# Ranking nanobody variants against a DUF433 protein

This site on a bacterial DUF433 domain-containing protein poses a problem of mixed chemistry. Its helices and strands offer greasy side chains, while the loops beside them are rich in polar and charged groups. A binder has to cover the first kind of surface without stranding the second, because a polar group stripped of water needs a new partner.

Target sequence: MITLEHSPVHSDPERLGGTLVFRGSRVPAQTLLDYLQDGYDLDGFLKEFPSVARSDAEEFLRLARSSDRG

Starting nanobody sequence: QWQLVESGGGLVQAGGSLRLSCTASGFPSMILAMGWYRQTAGNEREWVAAINILGTIEYADSVKGRFTISRDNAKNTVYLQMNSLKPEDTAVYYCAARVLTRSGVGTLEVYWGQGTPVTVSS

This is the structural model for those sequences.
Amino acid sequence: MITLEHSPVHSDPERLGGTLVFRGSRVPAQTLLDYLQDGYDLDGFLKEFPSVARSDAEEFLRLARSSDRG
Amino acid sequence: QWQLVESGGGLVQAGGSLRLSCTASGFPSMILAMGWYRQTAGNEREWVAAINILGTIEYADSVKGRFTISRDNAKNTVYLQMNSLKPEDTAVYYCAARVLTRSGVGTLEVYWGQGTPVTVSS
Repeated sequence: MITLEHSPVHSDPERLGGTLVFRGSRVPAQTLLDYLQDGYDLDGFLKEFPSVARSDAEEFLRLARSSDRG
Repeated sequence: QWQLVESGGGLVQAGGSLRLSCTASGFPSMILAMGWYRQTAGNEREWVAAINILGTIEYADSVKGRFTISRDNAKNTVYLQMNSLKPEDTAVYYCAARVLTRSGVGTLEVYWGQGTPVTVSS
């Protein structure tokens, strides 16, 4: 088990069974992944979702990349 | 309850091929990566291959060019195609999933399958 000092995401108990959203927002983490797959860069995503802190989005992507060893 | 269900192991002659599968279900949160490890008796588990949620793939040097990992996102399943198998590939192969939990602090946990034995005879 690896414990993060500050998670970029948390469960939103008021949305769809506790969907993971960026901290302090209602924007699902999956939405960032969908935008990147559709060809947007991080700047484009953040313009569309200003409630998401850049640092949280960057940390989420760092975690996604750092776990590529399974 | 969460599950990692592995299949595809068995006995094969050197130079042969096997395809391992691992299907994830019931996880409480987002799976950031899935992959394979292997273990021989008396040794630590050795990382083999992984594919992350961004689609990035990596292999251990010992299998590069012979093994291919892939994922079917619709089925939440990862595959390991093992070609040109050698006796030294004999091991128990474990599926692993890295999961970002939904707690307020955030926890990155690794979940393991039960393992599927692969024996490569000379």

Every structure and binding change here comes from a computer's assessment of predicted interfaces, and none is measured. Each variant makes one edit to the baseline, the best design so far. Numbering runs sequentially along each chain and follows no antibody scheme. Target residues are always labelled as such, and all others belong to the nanobody, whose binding loops are CDR1, CDR2 and CDR3.

1. If only predicted improvements are worth keeping, does Ala33Arg qualify? Result: It qualifies; modelled binding goes up, and this becomes the baseline. In CDR1, alanine simply rests against target Ser67. Arginine keeps that contact, hydrogen-bonds to the backbone of target Ser66 and forms a salt bridge with target Asp68. A longer, polar side chain probably suits this loop because it reaches groups that a methyl cannot satisfy.

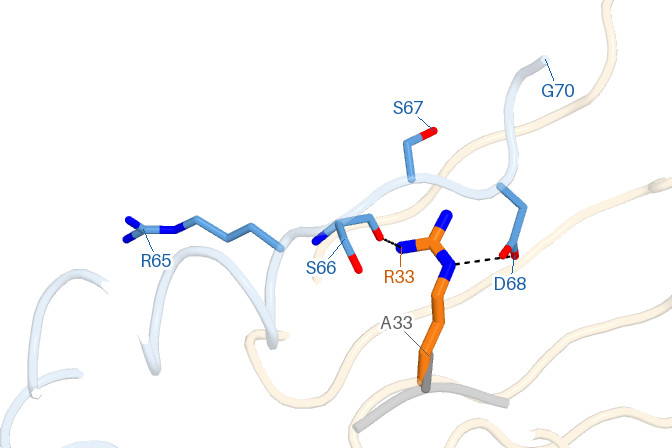
Ala33Arg, with the old side chain in gray, the new one in orange, and target residues including Ser66, Ser67 and Asp68 in blue. Dashes in these pictures mark polar contacts in a single prediction; the description keeps to bonds found in a majority of the models.

2. Does Tyr59Thr make the nanobody less effective at binding? Result: No; it is predicted to be about equally effective, so the baseline stays. This CDR2 position hydrogen-bonds to target Arg69 through its backbone. Threonine makes the same bond, which may be why the ring is dispensable.

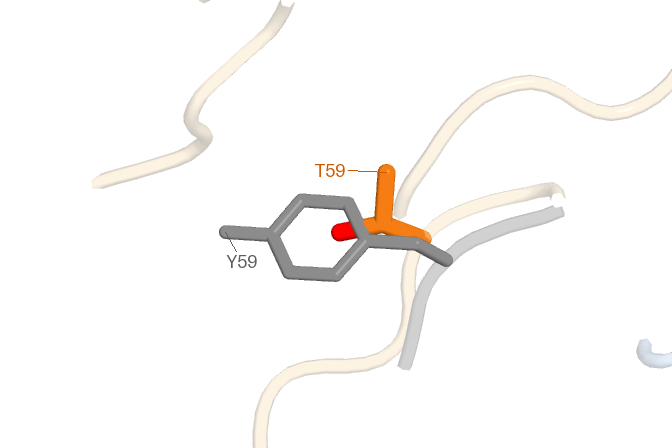
Tyr59Thr, with no target residue close enough to be drawn.

3. Gain, loss or no change from Met30Gly? Result: A large predicted loss. Met30 in CDR1 nestles against target Leu20, Ala29 and Phe60, a hydrophobic patch spanning strand and helix. With glycine, the nanobody cannot be placed reliably on the target. Losing the side chain probably leaves that patch uncovered and may also loosen the loop.

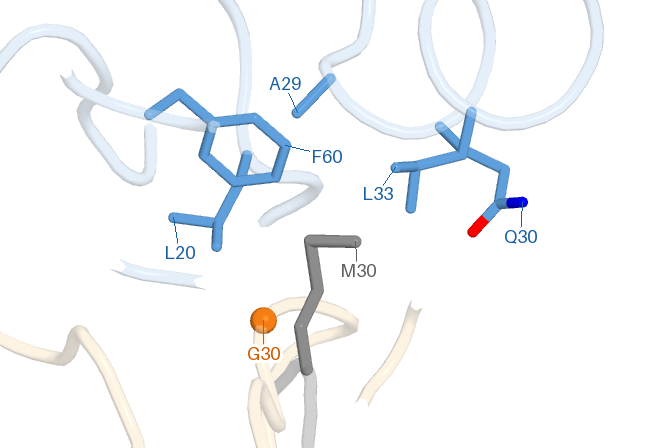
Met30Gly beside target Leu20, Ala29 and Phe60.

4. Does Met30Trp weaken or strengthen the association? Result: It weakens the predicted association greatly. Tryptophan offers plenty of hydrophobic surface, yet no trustworthy binding arrangement emerges. The patch seems to care about shape as well: methionine can bend to fit where a rigid double ring may not.

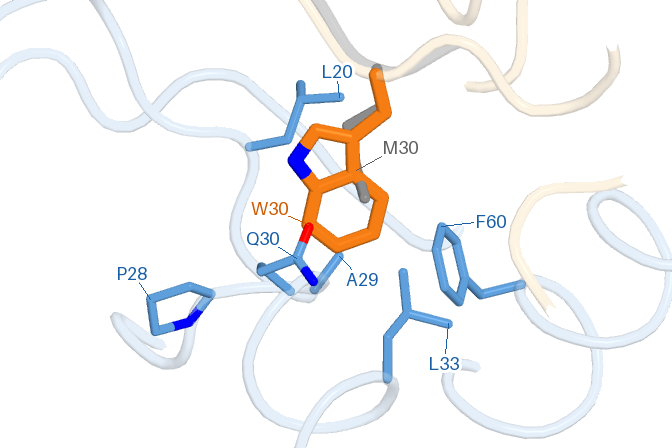
Met30Trp laid onto the earlier design's pose, near target Leu20, Ala29 and Phe60.

5. Does Gly106Phe leave binding intact? Result: Yes, predicted binding is essentially untouched, and glycine stays. In CDR3, glycine only grazes target Leu4 and Ser7. Phenylalanine lies against both, reaches target Val9, His10 and Leu20, and adds a backbone hydrogen bond with target Leu4. Meanwhile Leu100 loses its hold on target Val9, Leu20 and Phe60, so the new packing may just replace the old.

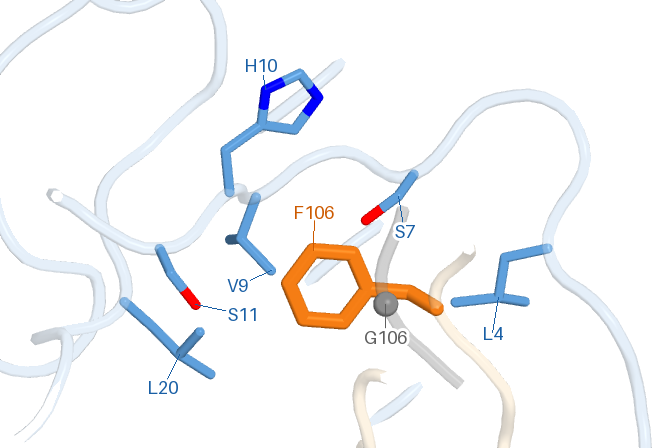
Gly106Phe among target Leu4, Ser7, Val9, His10 and Leu20.

6. Does Met30Tyr qualify as an improvement? Result: It doesn't; computed binding goes down. Tyrosine still touches target Leu20 and Ala29 and adds hydrogen bonds to the backbones of target Leu20 and Gln30, but it gives up target Phe60. Together with glycine and tryptophan, this suggests that a flexible hydrophobic fit matters more here than extra hydrogen bonds.

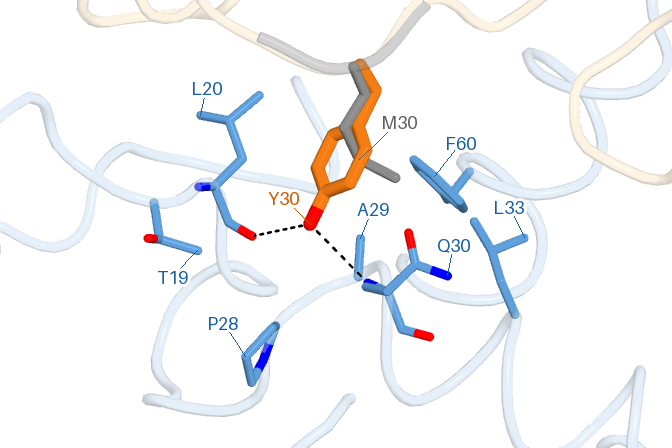
Met30Tyr with target Leu20, Ala29, Gln30 and Phe60.

7. Does Asn52Val render the binder less effective? Result: Yes, far less effective in the prediction. Asn52 in CDR2 hydrogen-bonds to the backbone of target Ala64, near the end of a helix, where carbonyls often lack partners. Valine's side chain cannot donate such a bond, a plausible reason why this variant finds no dependable placement.

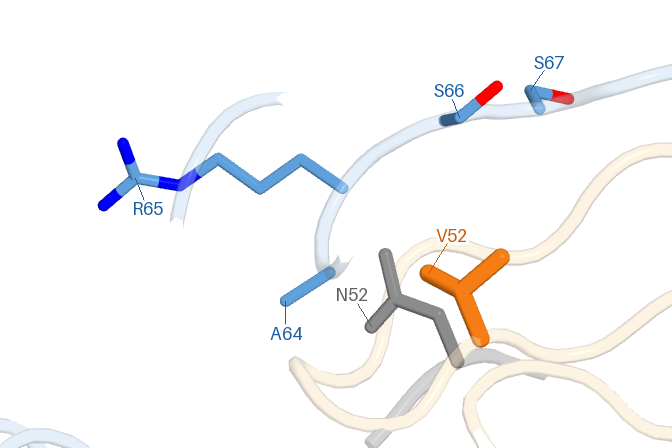
Asn52Val near target Ala64, Arg65, Ser66 and Ser67.

8. Gain, loss or no change from Arg98Gln? Result: A predicted loss. In the baseline, this CDR3 arginine forms a salt bridge with target Asp68 and bonds to the backbone of target Ser66. Neutral glutamine only brushes the aspartate, and Arg33 and Trp47 lose their contacts with it too. The positive charge at 98 appears to help organize this part of the interface.

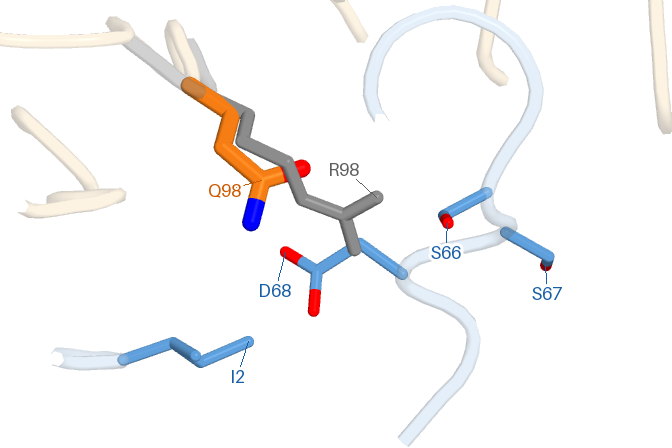
Arg98Gln with target Ser66, Ser67 and Asp68.

9. Does Arg33Gln weaken or strengthen the association? Result: Neither, as modelled, so arginine stays in the baseline. Glutamine gives up the salt bridge to target Asp68 but keeps the bond to the backbone of target Ser66, while framework Tyr37 picks up a hydrogen bond to the aspartate. Position 33 seems to need hydrogen bonding more than charge.

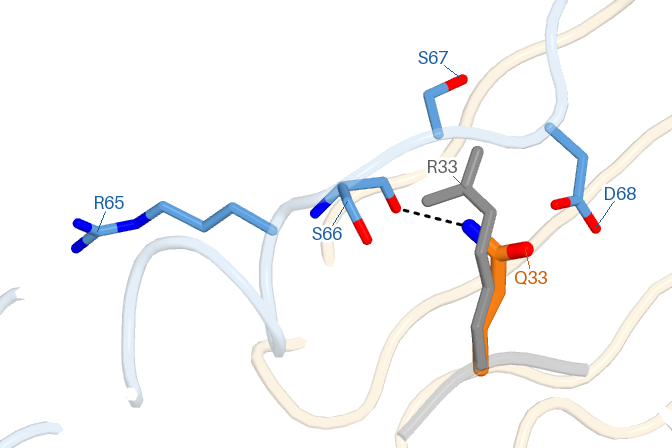
Arg33Gln beside target Ser66, Ser67 and Asp68.

10. Does Gly104Tyr leave binding intact? Result: Yes, computed binding hardly moves, and the edit is not carried forward. Glycine and tyrosine alike only skim target His10 from this CDR3 position, so the ring finds little to do. Elsewhere, Tyr37 gains a hydrogen bond to target Asp68 without evident benefit.

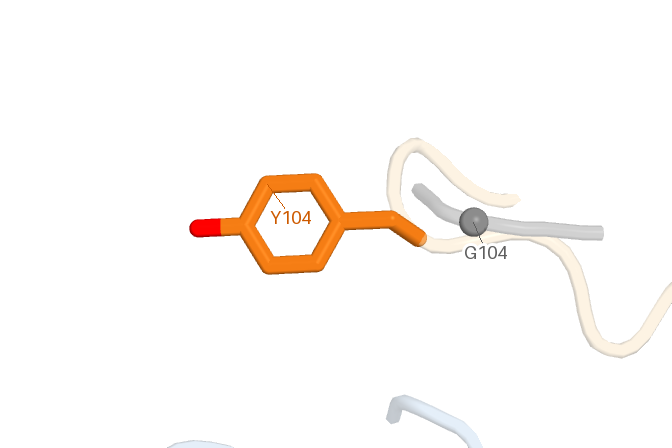
Gly104Tyr, with no target residue near enough to appear.

11. Does Leu108Arg earn a place by improving binding? Result: It doesn't; predicted binding falls. Leu108 in CDR3 pairs backbone to backbone with target Ile2. Arginine instead hydrogen-bonds to target Ser66, while Arg98 loses its bond to that residue, Leu32 leaves target Phe60 and Leu54 leaves target Leu61. The new polar contact apparently disturbs more than it supplies.

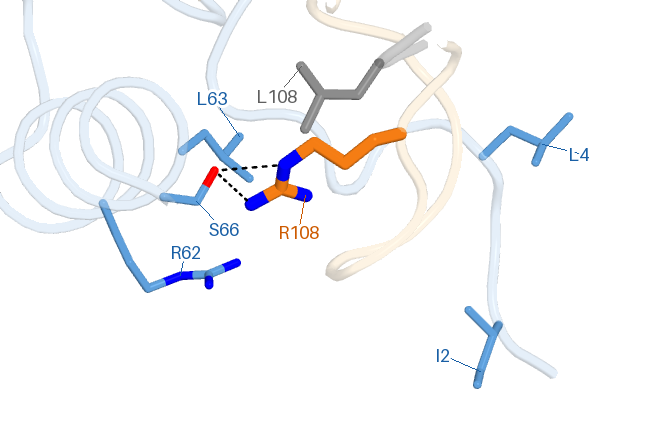
Leu108Arg near target Ile2, Leu63 and Ser66.

12. Does Gly106Pro make the binder less effective? Result: No; it is expected to be about equally effective, and the baseline is unchanged. Proline settles against target Ser7 and makes a backbone hydrogen bond with target Leu4, but Leu100 slips off target Val9. As with phenylalanine, the contacts rearrange with no clear net gain.

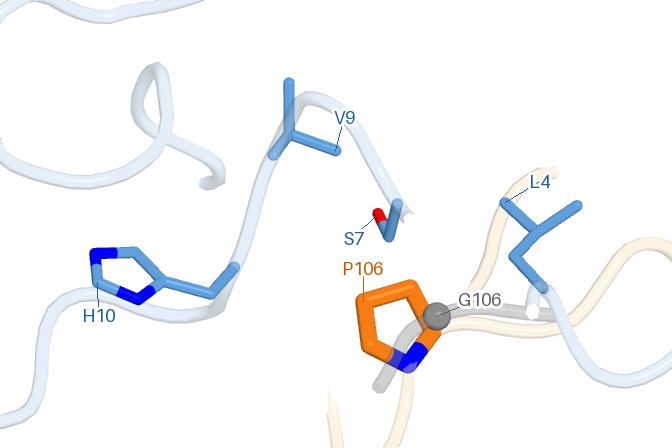
Gly106Pro with target Leu4, Ser7, Val9 and His10.

13. Gain, loss or no change from Arg33His? Result: A predicted gain, and His33 joins the baseline. In place of arginine's salt bridge, histidine is modelled with hydrogen bonds to the backbones of target Leu63, Ala64 and Ser66 and to the side chains of target Ser66 and Asp68, though one ring could not make them all at once. Its compact, polar shape seems to suit the junction of helix and loop. The whole nanobody also shifts, with Leu108 trading target Ile2 for target Leu63, so the benefit may not be purely local.

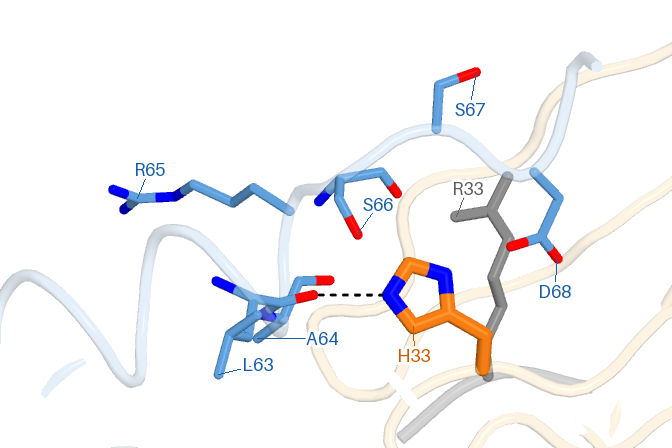
Arg33His among target Leu63, Ala64, Ser66 and Asp68.

14. Does Leu32Lys weaken or strengthen the association? Result: It sharply weakens the computed association. Leu32 in CDR1 sits against target Phe60, Leu63 and Ala64, a nonpolar helix face. The lysine variant has no convincing bound arrangement, probably because it would bury a charge where nothing can compensate for it.

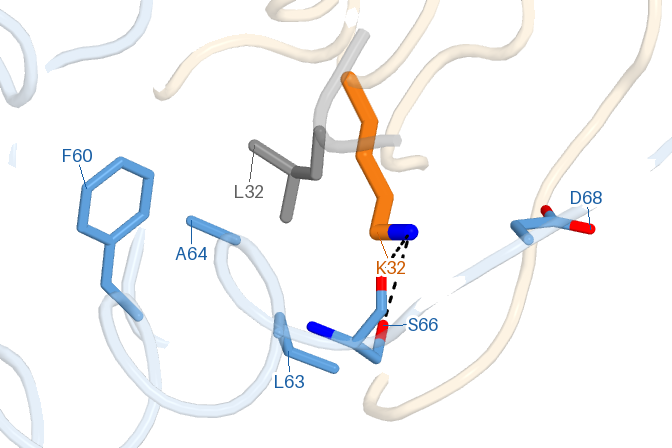
Leu32Lys facing target Phe60, Leu63 and Ala64.

15. Does Asn52Phe leave binding intact? Result: No, it severely impairs predicted binding, and the nanobody's position becomes uncertain. Like valine, phenylalanine cannot replace asparagine's hydrogen bond to the backbone of target Ala64. With both a small and a large hydrophobic residue faring badly, the missing polar group is the likeliest shared cause.

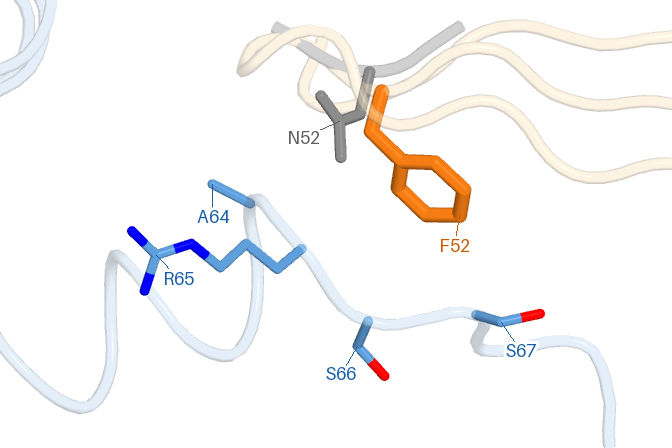
Asn52Phe near target Ala64, Arg65, Ser66 and Ser67.

16. With room only for improvements, does Gly106Glu qualify? Result: It doesn't; modelled binding drops. In the current baseline, glycine lightly touches target Glu59, Arg62 and Leu63. Glutamate finds no lasting partner, the nanobody shifts, and Met30 loses target Ala29. Repulsion from target Glu59 is possible, but the tolerated phenylalanine and proline belong to an earlier baseline, so charge is not isolated as the cause.

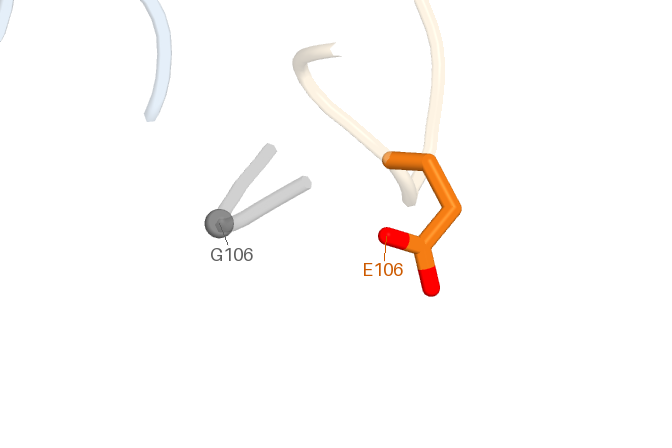
Gly106Glu, with the old binder laid onto the new pose and no target residue close enough to be drawn.

17. Does Arg102Pro render the binder less effective? Result: No, it is predicted to be more effective, and this becomes the baseline. The CDR3 arginine makes only glancing contact with target Ser7, whereas proline lies against the strand residues His10 and Leu20 of the target. Leu100 gains target Pro8 and Val105 gains target Glu5, although His33 loses its bonds to target Ser66. Proline may help both by packing and by restraining the loop.

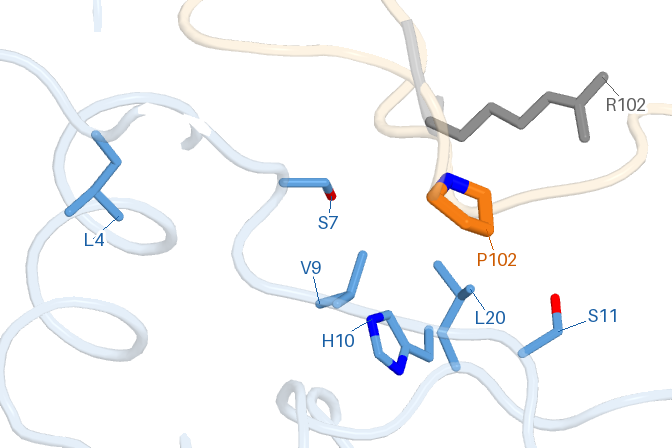
Arg102Pro beside target Ser7, His10 and Leu20.

18. Gain, loss or no change from Pro102Tyr? Result: No appreciable predicted change, so proline stays. Tyrosine keeps target His10 and exchanges target Leu20 for target Ser7 and Ser11, bonding to the latter through its own backbone. Those contacts may offset losses elsewhere, including Leu32's contact with target Phe60 and His33's bonds to target Leu63 and Asp68.

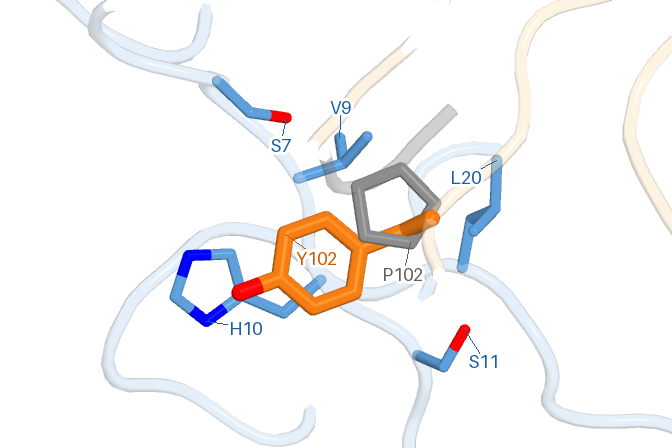
Pro102Tyr with target Ser7, His10, Ser11 and Leu20.

19. Does Pro102Val weaken or strengthen the association? Result: It weakens it in the prediction. Valine covers target His10 and Leu20 and adds target Val9, so local packing does not explain the drop. Leu32 and His33 suffer the same losses as with tyrosine, and valine may lack the new hydrogen bonds needed to make up for them.

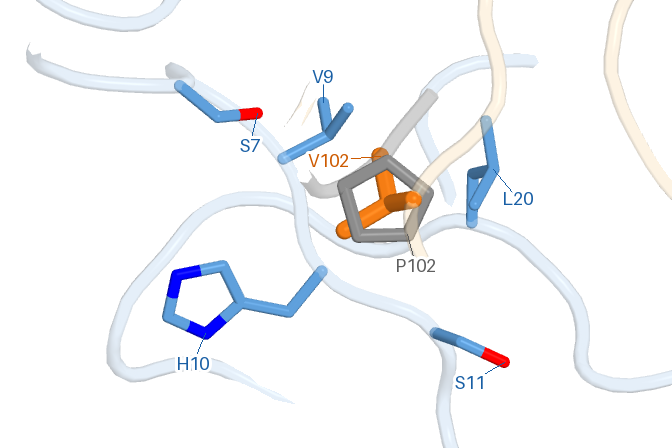
Pro102Val next to target Val9, His10 and Leu20.

The best design overall is variant 17, which differs from the start by Ala33His and Arg102Pro. Its predicted binding is far better than the starting nanobody's, though confidence in the modelled interface is only moderate.

Final nanobody sequence: QWQLVESGGGLVQAGGSLRLSCTASGFPSMILHMGWYRQTAGNEREWVAAINILGTIEYADSVKGRFTISRDNAKNTVYLQMNSLKPEDTAVYYCAARVLTPSGVGTLEVYWGQGTPVTVSS

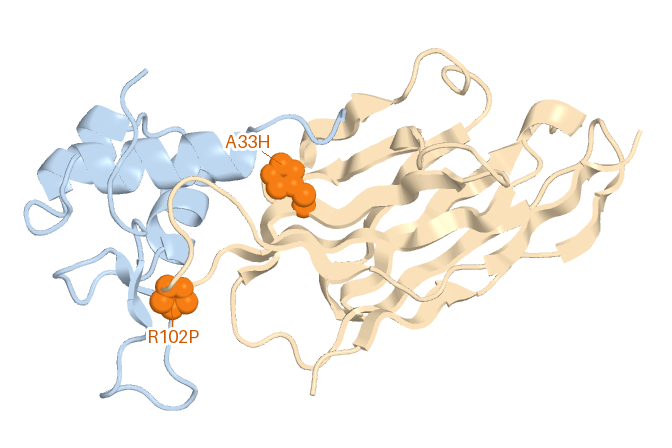
The whole final complex, with the target in pale blue, the binder in pale orange, and the changed side chains, His33 and Pro102, as orange spheres.

So what does this target want from a binder? On the greasy surface around target Phe60, the predictions favor well-fitted hydrophobic side chains: flexible Met30 and nonpolar Leu32. Where the target's helix gives way to a loop, they favor compact hydrogen-bond donors, with Asn52 reaching the backbone of target Ala64 and histidine the best residue tried at 33. Target Asp68 calls for a positive partner, supplied by Arg98. Against the target's strands, proline is favored at 102, with tyrosine about as good.

The predictions argue against glycine or the bulky tryptophan and tyrosine at 30, lysine at 32, hydrophobic replacements at 52 and loss of the charge at 98. They also disfavor arginine or valine at 102, glutamate at 106 and arginine at 108, while positions 59 and 104 tolerate the edits tried. Throughout, a new contact is best judged together with whatever it displaces elsewhere in the interface.